# Redesigning a minibinder for a VapC family toxin

The target is a type II toxin-antitoxin system VapC family toxin from Nostocaceae.

Target sequence: MAVYFLDSSALVKRYVAEIGSAWVVSLFDPTLKNHVFIAAITSVEITAAISRRFRGGSISSTDATTVYYQLRNDIQSEYQVLEITDSIINSGMALAEKYGLRGYDAVQYSCW

Starting binder: EERFRFSEADFEGVRAEIVEENGDVPLIRVAVPDGAFSYDNLFLLSELVKAAFGLDDDTPVVIAMSEEQFERLFASFERENQ

Here is the predicted structure of the unmutated complex.
């Protein structure tokens, strides 16, 4: 049993076949009883990634719909989702400034 | 060593080490001293790790921690959120 945190770029490999997918999928073998954590925004980022592949012609609308349902089910049953609180936001802003972080800030900025 | 970039990094008291490459997915082990990094900041951990190792934002990363580290971080989260 291990504890993993997956960023969006790693987790998408569970839902879209590409290099590294076999290994990423293996982390979710229920006999391993691994604990997997994701950020709350990852659900939005995965959905956006699937939508881009559908609009780009890489997958059918039926396949995209199947993946959306699979993602929703997995969020409810498998992933430990890190909730975003005011404390987390304040800490994250300080760390992003200190280290020049881009991922989370870009999403927040785009919501403005 | 020459297959990996700089193999370890320190930030906010966290020691991080790239331990495997799995296709294009680096597995990064972290060790977090007590009080150095809260459960609340886990959502930024991947971004901090990428910055520390000079990885692009789009690099898929999987971060591993020990069961003991997880239990300490989880217990701290429970106390704060009651």
């Amino acid at each position: 049993m291990a504890v993993y945190f997956l960023d969006s770029s790693a987790l998408v490999k569970r839902y879209v076949a590409e290099i590294g997918s076999a290994w990423v999928v293996s982390l979710f073998d229920p006999t391993l009883k691994n604990h997997v954590f994701i950020a709350a925004i990852t659900s939005v980022e995965i959905t956006a990634a699937i939508s881009r592949r559908f609009r780009g012609g890489s997958i059918s609308s039926t396949d995209a719909t199947t993946v959306y349902y699979q993602l929703r089910n997995d969020i409810q049953s498998e992933y430990q989702v890190l909730e975003i609180t005011d404390s987390i936001i304040n800490s994250g802003m300080a760390l992003a400034e200190k280290y020049g972080l881009r991922g989370y800030d870009a999403v927040q900025y785009s919501c403005w | 060593e020459e297959r990996f970039r700089f193999s370890e990094a320190d930030f906010e008291g966290v020691r991080a080490e790239i331990v495997e490459e799995n296709g294009d997915v680096p597995l990064i082990r972290v060790a977090v001293p007590d009080g150095a990094f809260s459960y609340d900041n886990l959502f930024l951990l991947s971004e901090l790790v990428k910055a520390a190792f000079g990885l692009d934002d789009d690099t898929p990363v999987v971060i591993a921690m020990s069961e003991e580290q997880f239990e300490r971080l989880f217990a701290s989260f429970e106390r704060e959120n009651q």

All structures here are computed, and the effect of each change is inferred from those predictions rather than measured.

## S46→A and E67→K

When S46→A and E67→K are introduced into the starting design, predicted binding is essentially unchanged. In the binder's first helix, A46 touches target F5 just as serine does. In its second helix, K67 keeps the contact with target M1 despite the reversed charge. Neither contact seems to need the original polar group, and the starting design remains the current lead.

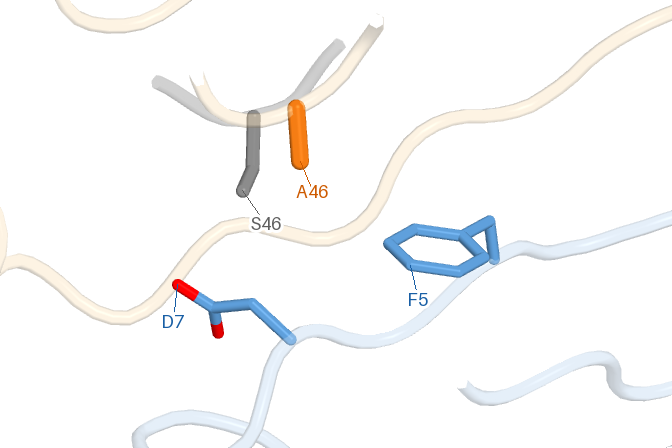
S46→A beside target F5 and D7, with the old side chain in gray, the new one in orange and target residues in blue. Each close-up shows one of several predicted models, with close polar atoms joined by dashes; some don't hold up in repeat predictions, and the text doesn't count them.

## V25→I and Q69→A

With V25→I and Q69→A, the binder is predicted to grip the target better. V25, on the third strand, rests against target K13 and W23. Isoleucine keeps both and also reaches G20, where the lack of a side chain plausibly leaves room for an extra carbon. Position 69, in the second helix, has no lasting target contact in either form. I25 offers the more visible explanation, but the two changes are not tested separately. Both go forward in the new lead.

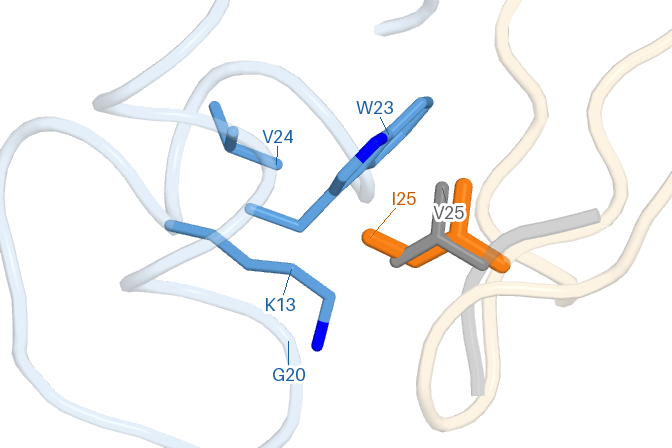
V25→I with target K13, G20, W23 and V24.

## V61→K and V62→Y

The predicted effect of V61→K with V62→Y is strongly unfavorable. Both sit on the fourth strand, where V61 hydrogen-bonds through its backbone to target D7 and V62 nestles against target Y4, L6 and W23. The mutant cannot be placed reliably on the target. Tyrosine may be too large for that space, and losing two strand-favoring valines may loosen the backbone pairing. The lead stays.

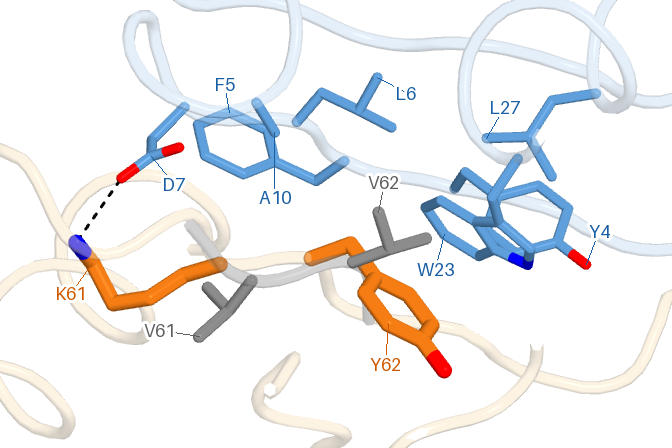
V61→K and V62→Y near target Y4, L6, D7 and W23.

## P60→L and F74→W

When P60→L and F74→W enter the current lead, predicted binding is greatly weakened. P60, in the loop before the fourth strand, fits against target S9, A10 and K13, while F74 in the second helix touches target Q80. Again, no trustworthy arrangement of the complex emerges. Leucine gives up proline's compact, rigid ring and tryptophan adds bulk, so either could be responsible. Neither is kept.

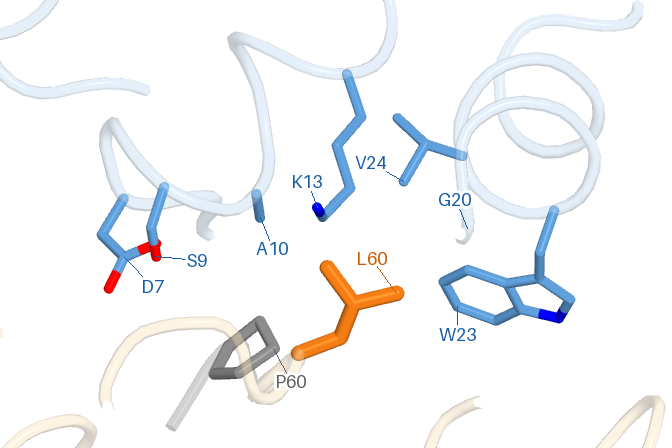
P60→L near target S9, A10 and K13.

## I63→M

With I63→M, the modelled grip is worse. This fourth-strand residue keeps both its backbone hydrogen bond and its nonpolar contact with target F5. Elsewhere, a few contacts appear, but binder F43 leaves target I88 and binder D57 loses its salt bridge to target R102. Isoleucine branches close to the backbone, which suits a strand, and may hold this region steadier than flexible methionine does. I63 stays.

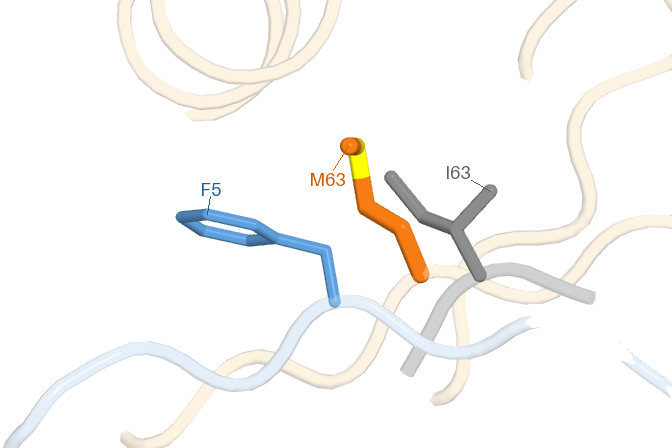
I63→M beside target F5.

## N41→D

For N41→D, the prediction is unfavorable. N41, in the first helix, lies against target L95, whereas aspartate finds no stable partner. The binder shifts, bringing its L42 and F43 onto target F5 and breaking the D57 salt bridge. The two side chains are almost the same size, so the likely cost is a negative charge next to a nonpolar surface. The lead is unchanged.

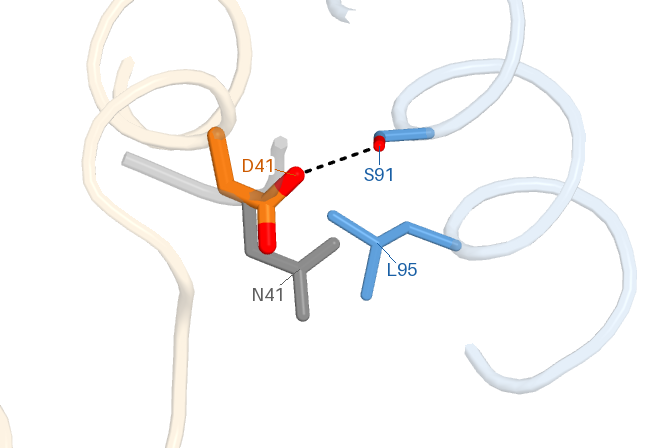
N41→D with target S91 and L95.

## K50→N and E67→M

Introducing K50→N and E67→M sharply weakens predicted binding. K50, in the first helix, forms a salt bridge with target D7 that the shorter, neutral asparagine cannot replace. E67 only grazes target M1 and V3, while methionine settles against M1 and H35. The lost charge pair is the natural suspect, since position 67 accepted lysine earlier, but this mutant does not isolate it. Both changes are dropped.

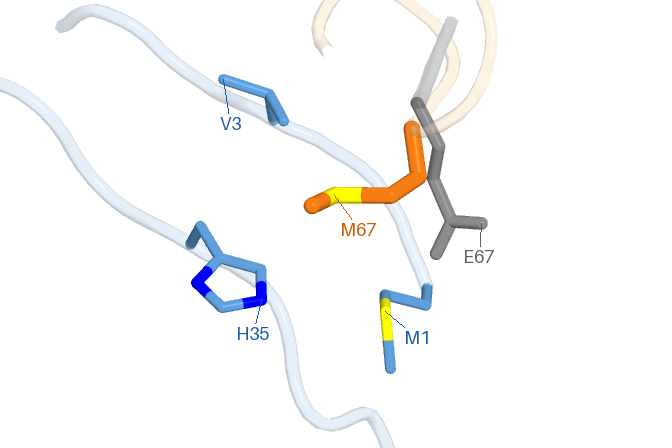
E67→M with target M1, V3 and H35.

## N22→M and F70→W

With N22→M and F70→W, the predicted grip is about the same. On the second strand, M22 leans on target W23 as asparagine does. In the second helix, W70 retains phenylalanine's contacts with target V3 and F37 and extends to Q80. There appears to be room for the larger ring, but the pair brings no clear benefit and the lead stands.

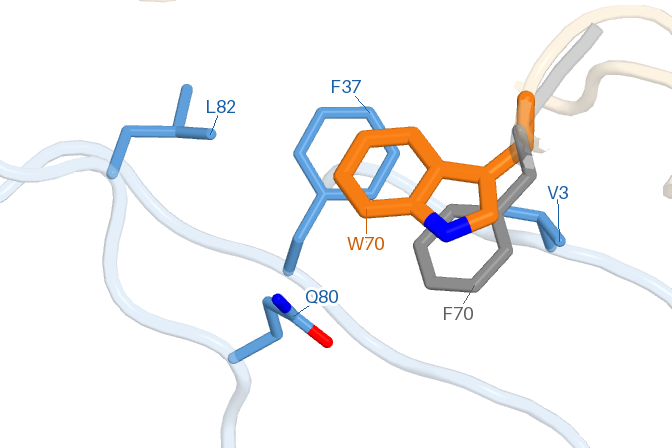
F70→W with target V3, F37, Q80 and L82.

## D24→E and L42→F

D24→E with L42→F is predicted to be unfavorable. D24, in a loop, forms a salt bridge with target K13 and touches I19. Glutamate has the same charge, yet loses the bridge and only brushes I19, a reminder that charge pairs also depend on geometry. In the first helix, F42 meets target F5 in place of leucine's partner, L82. Either disruption could explain the drop, and neither change is kept.

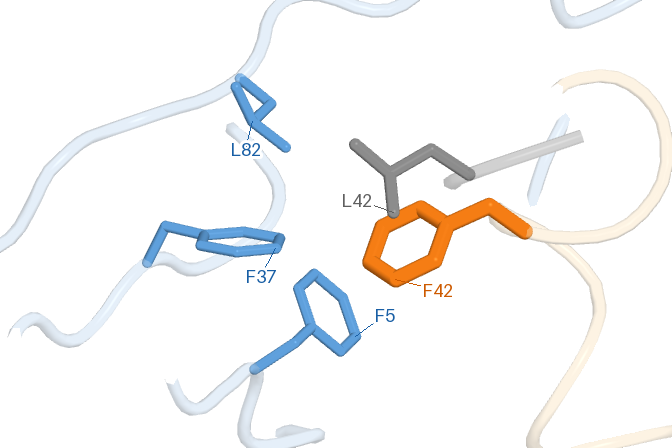
L42→F with target F5, F37 and L82.

## N22→Y

When N22→Y is introduced, predicted binding hardly moves. Tyrosine touches target W23, as asparagine and methionine do at this second-strand position. An aromatic ring beside tryptophan might be expected to help, but such different side chains faring alike suggests an undemanding contact. The lead keeps N22.

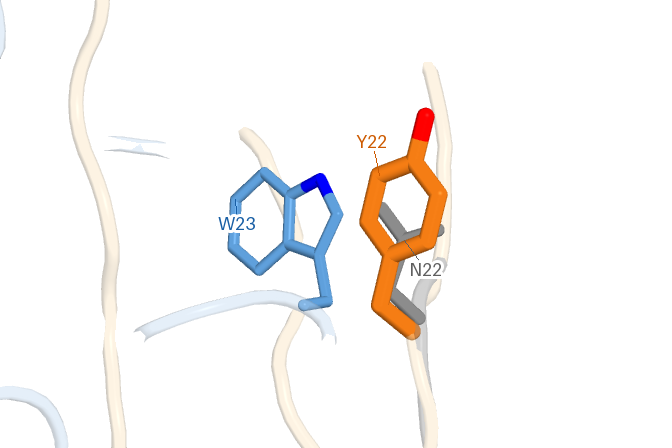
N22→Y beside target W23.

## E47→M and V62→I

With E47→M and V62→I, the binder is expected to hold the target less well. E47, in the first helix, touches target L101 and D105. Methionine removes a potentially repulsive pairing with D105, but also loses both contacts. I62 keeps valine's partners and adds target A10, while the salt bridge from binder D24 to target K13 disappears. As with tyrosine, a larger residue may crowd position 62, though neither is tested alone. The lead stays.

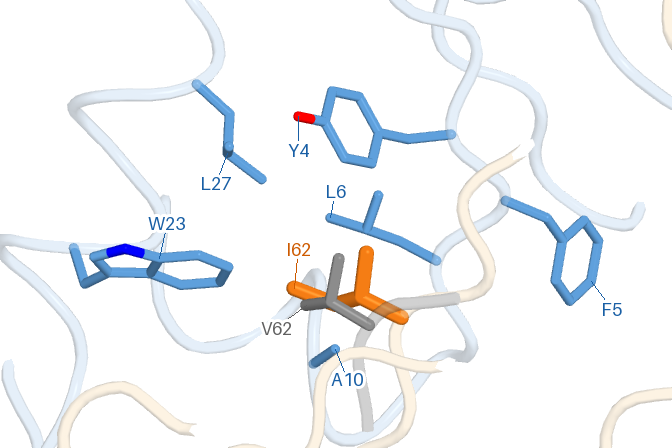
V62→I with target Y4, L6, A10 and W23.

## A64→E and F77→V

The computed verdict on A64→E with F77→V is neutral. A64, on the fourth strand, touches target Y4. Glutamate keeps that contact, adds a hydrogen bond to Y4 and reaches A2. Position 77, in the second helix, has no persistent target contact with either side chain. The new bond may only repay the cost of taking glutamate out of water, or the changes may offset each other. Neither goes forward.

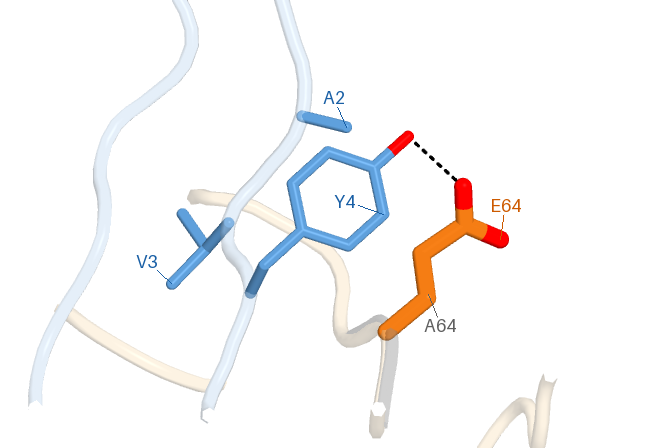
A64→E with target A2, V3 and Y4.

## D40→N and I63→F

When D40→N and I63→F are added, predicted binding falls steeply. In the first helix, D40 hydrogen-bonds to target S87, whereas asparagine rests against I88 instead. F63 preserves the backbone bond and contact with target F5, but binder D24 loses its salt bridge to target K13. Like methionine, phenylalanine lacks isoleucine's branching near the backbone and may unsettle the strand, although N40 could share the blame. Both are discarded.

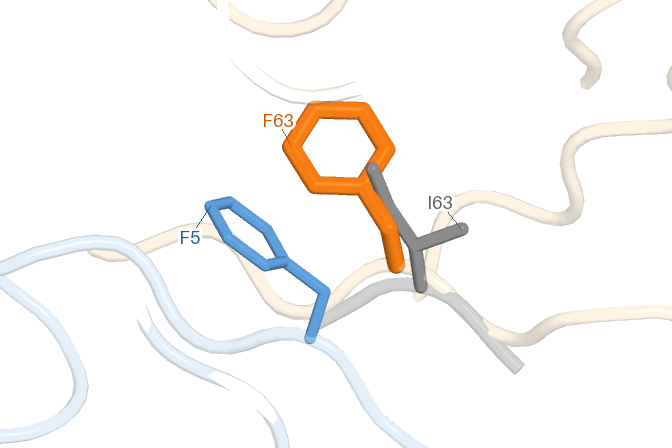
I63→F beside target F5.

## L48→F and F77→Y

With L48→F and F77→Y, the modelled grip weakens. L48, in the first helix, sits against target L95 and Y99. Phenylalanine keeps Y99 but trades L95 for L101. Y77 reaches the target where F77 does not, touching V81 and L82 and hydrogen-bonding to the V81 backbone. These gains do not translate into an improvement, and the contacts leave the cause unclear. The lead is retained.

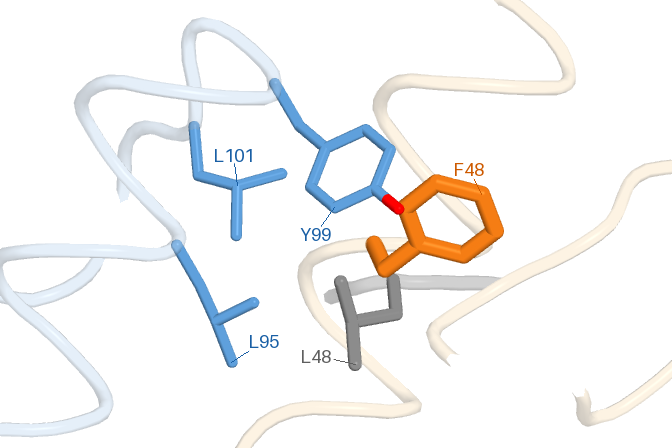
L48→F with target L95, Y99 and L101.

## P60→E

P60→E is predicted to be strongly unfavorable. Proline's fit against target S9, A10 and K13 gives way to a complex with no dependable placement, even though glutamate could in principle pair with K13. This single change shows that position 60 matters by itself. Together with the leucine mutant, it suggests that the loop needs proline's shape and rigidity to position the following strand. P60 stays.

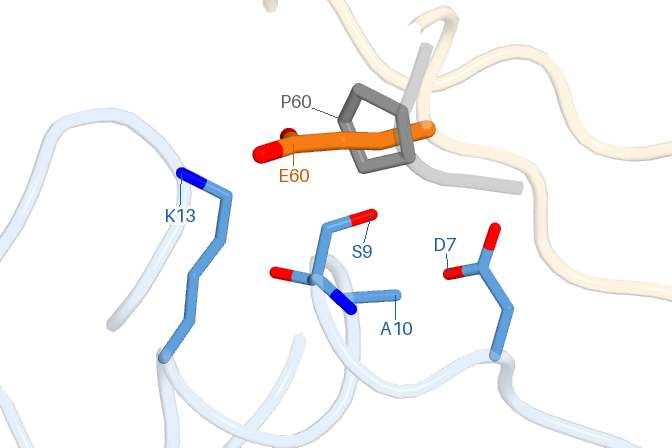
P60→E with target D7, S9, A10 and K13.

## F77→W

When F77→W is introduced, predicted binding improves. Like phenylalanine, tryptophan makes no lasting target contact, so the effect appears indirect. Binder E12 gains a backbone hydrogen bond to target Y99, and binder L44 and L45 reach target L101 and F5, respectively. Meanwhile, binder L48 leaves target L95, and the salt bridge from binder D57 to target R102 breaks, so that bridge appears dispensable. The larger ring may adjust how the binder's helices sit, but the contacts do not establish this. The mutant becomes the current lead.

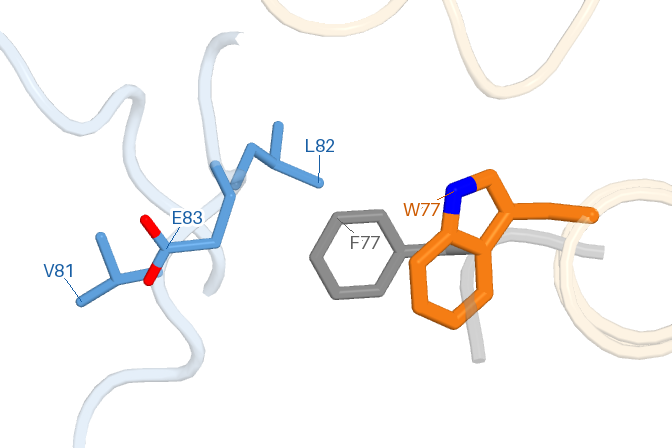
F77→W near target V81, L82 and E83.

## E2→R and L73→A

With E2→R and L73→A, the predicted grip is worse. Neither position, one near the N-terminus and the other in the second helix, steadily touches the target before or after. Yet the binder shifts: its F11 leaves target Y99, and its E12 loses target L95 and K98, with binder E8 taking over the K98 salt bridge. Trimming leucine might loosen the binder's own packing, though the charge reversal could also contribute. Neither change is kept.

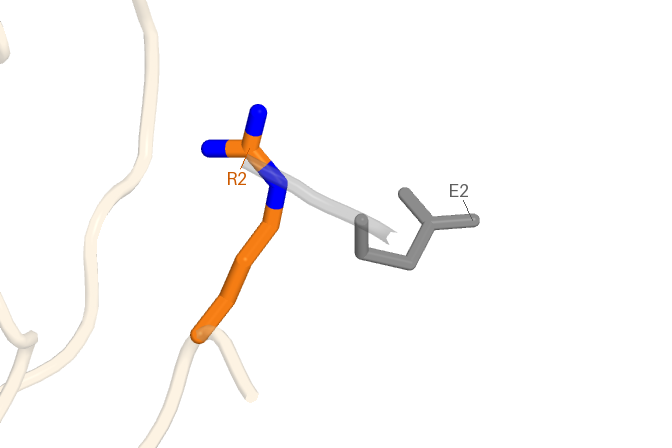
E2→R with the old binder laid onto the new pose and no target residue close enough to draw.

## The final design

The best design carries V25→I, Q69→A and F77→W. It is predicted to bind far better than the start, with a confidently modelled interface.

Final binder: EERFRFSEADFEGVRAEIVEENGDIPLIRVAVPDGAFSYDNLFLLSELVKAAFGLDDDTPVVIAMSEEAFERLFASWERENQ

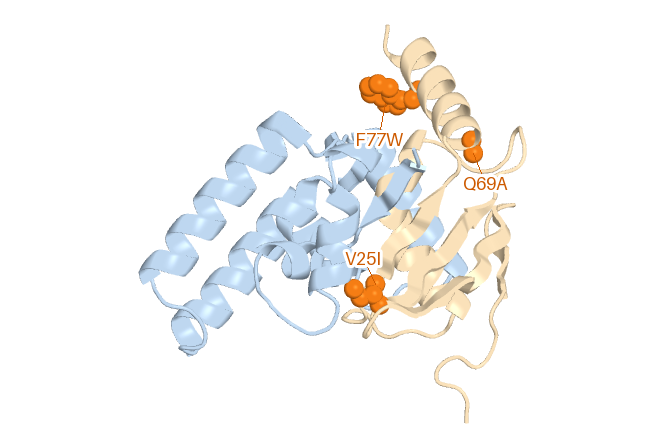
The whole final complex, with the target in pale blue, the binder in pale orange and the changed side chains as orange spheres.

## What this target wants from a binder

The predictions favor a binder strand that pairs, through the backbone of V61, I63 and M65, with target D7, F5 and V3. They favor proline at 60 just ahead of it, compact valine at 62 and branched isoleucine at 63. Nearby, binder I25 covers target K13, G20 and W23.

The binder's first helix supplies a nonpolar face, with L42, F43, L44, L45 and L48 spread over target F5, L82, I88, G92, L95, Y99 and L101. Position 41 does better as neutral asparagine, and aromatic F11 and F70 meet target Y99 and F37, respectively. The favored designs also keep salt bridges from binder E12, D24 and K50 to target K98, K13 and D7. Tryptophan at 77 helps without steady contact, while position 22 is permissive.

The predictions argue against replacing P60, swapping I63 for methionine or putting a negative charge at 41. Less certainly, because the evidence comes from paired changes, they discourage enlarging V62, lengthening D24 and removing the charge at 40 or 50.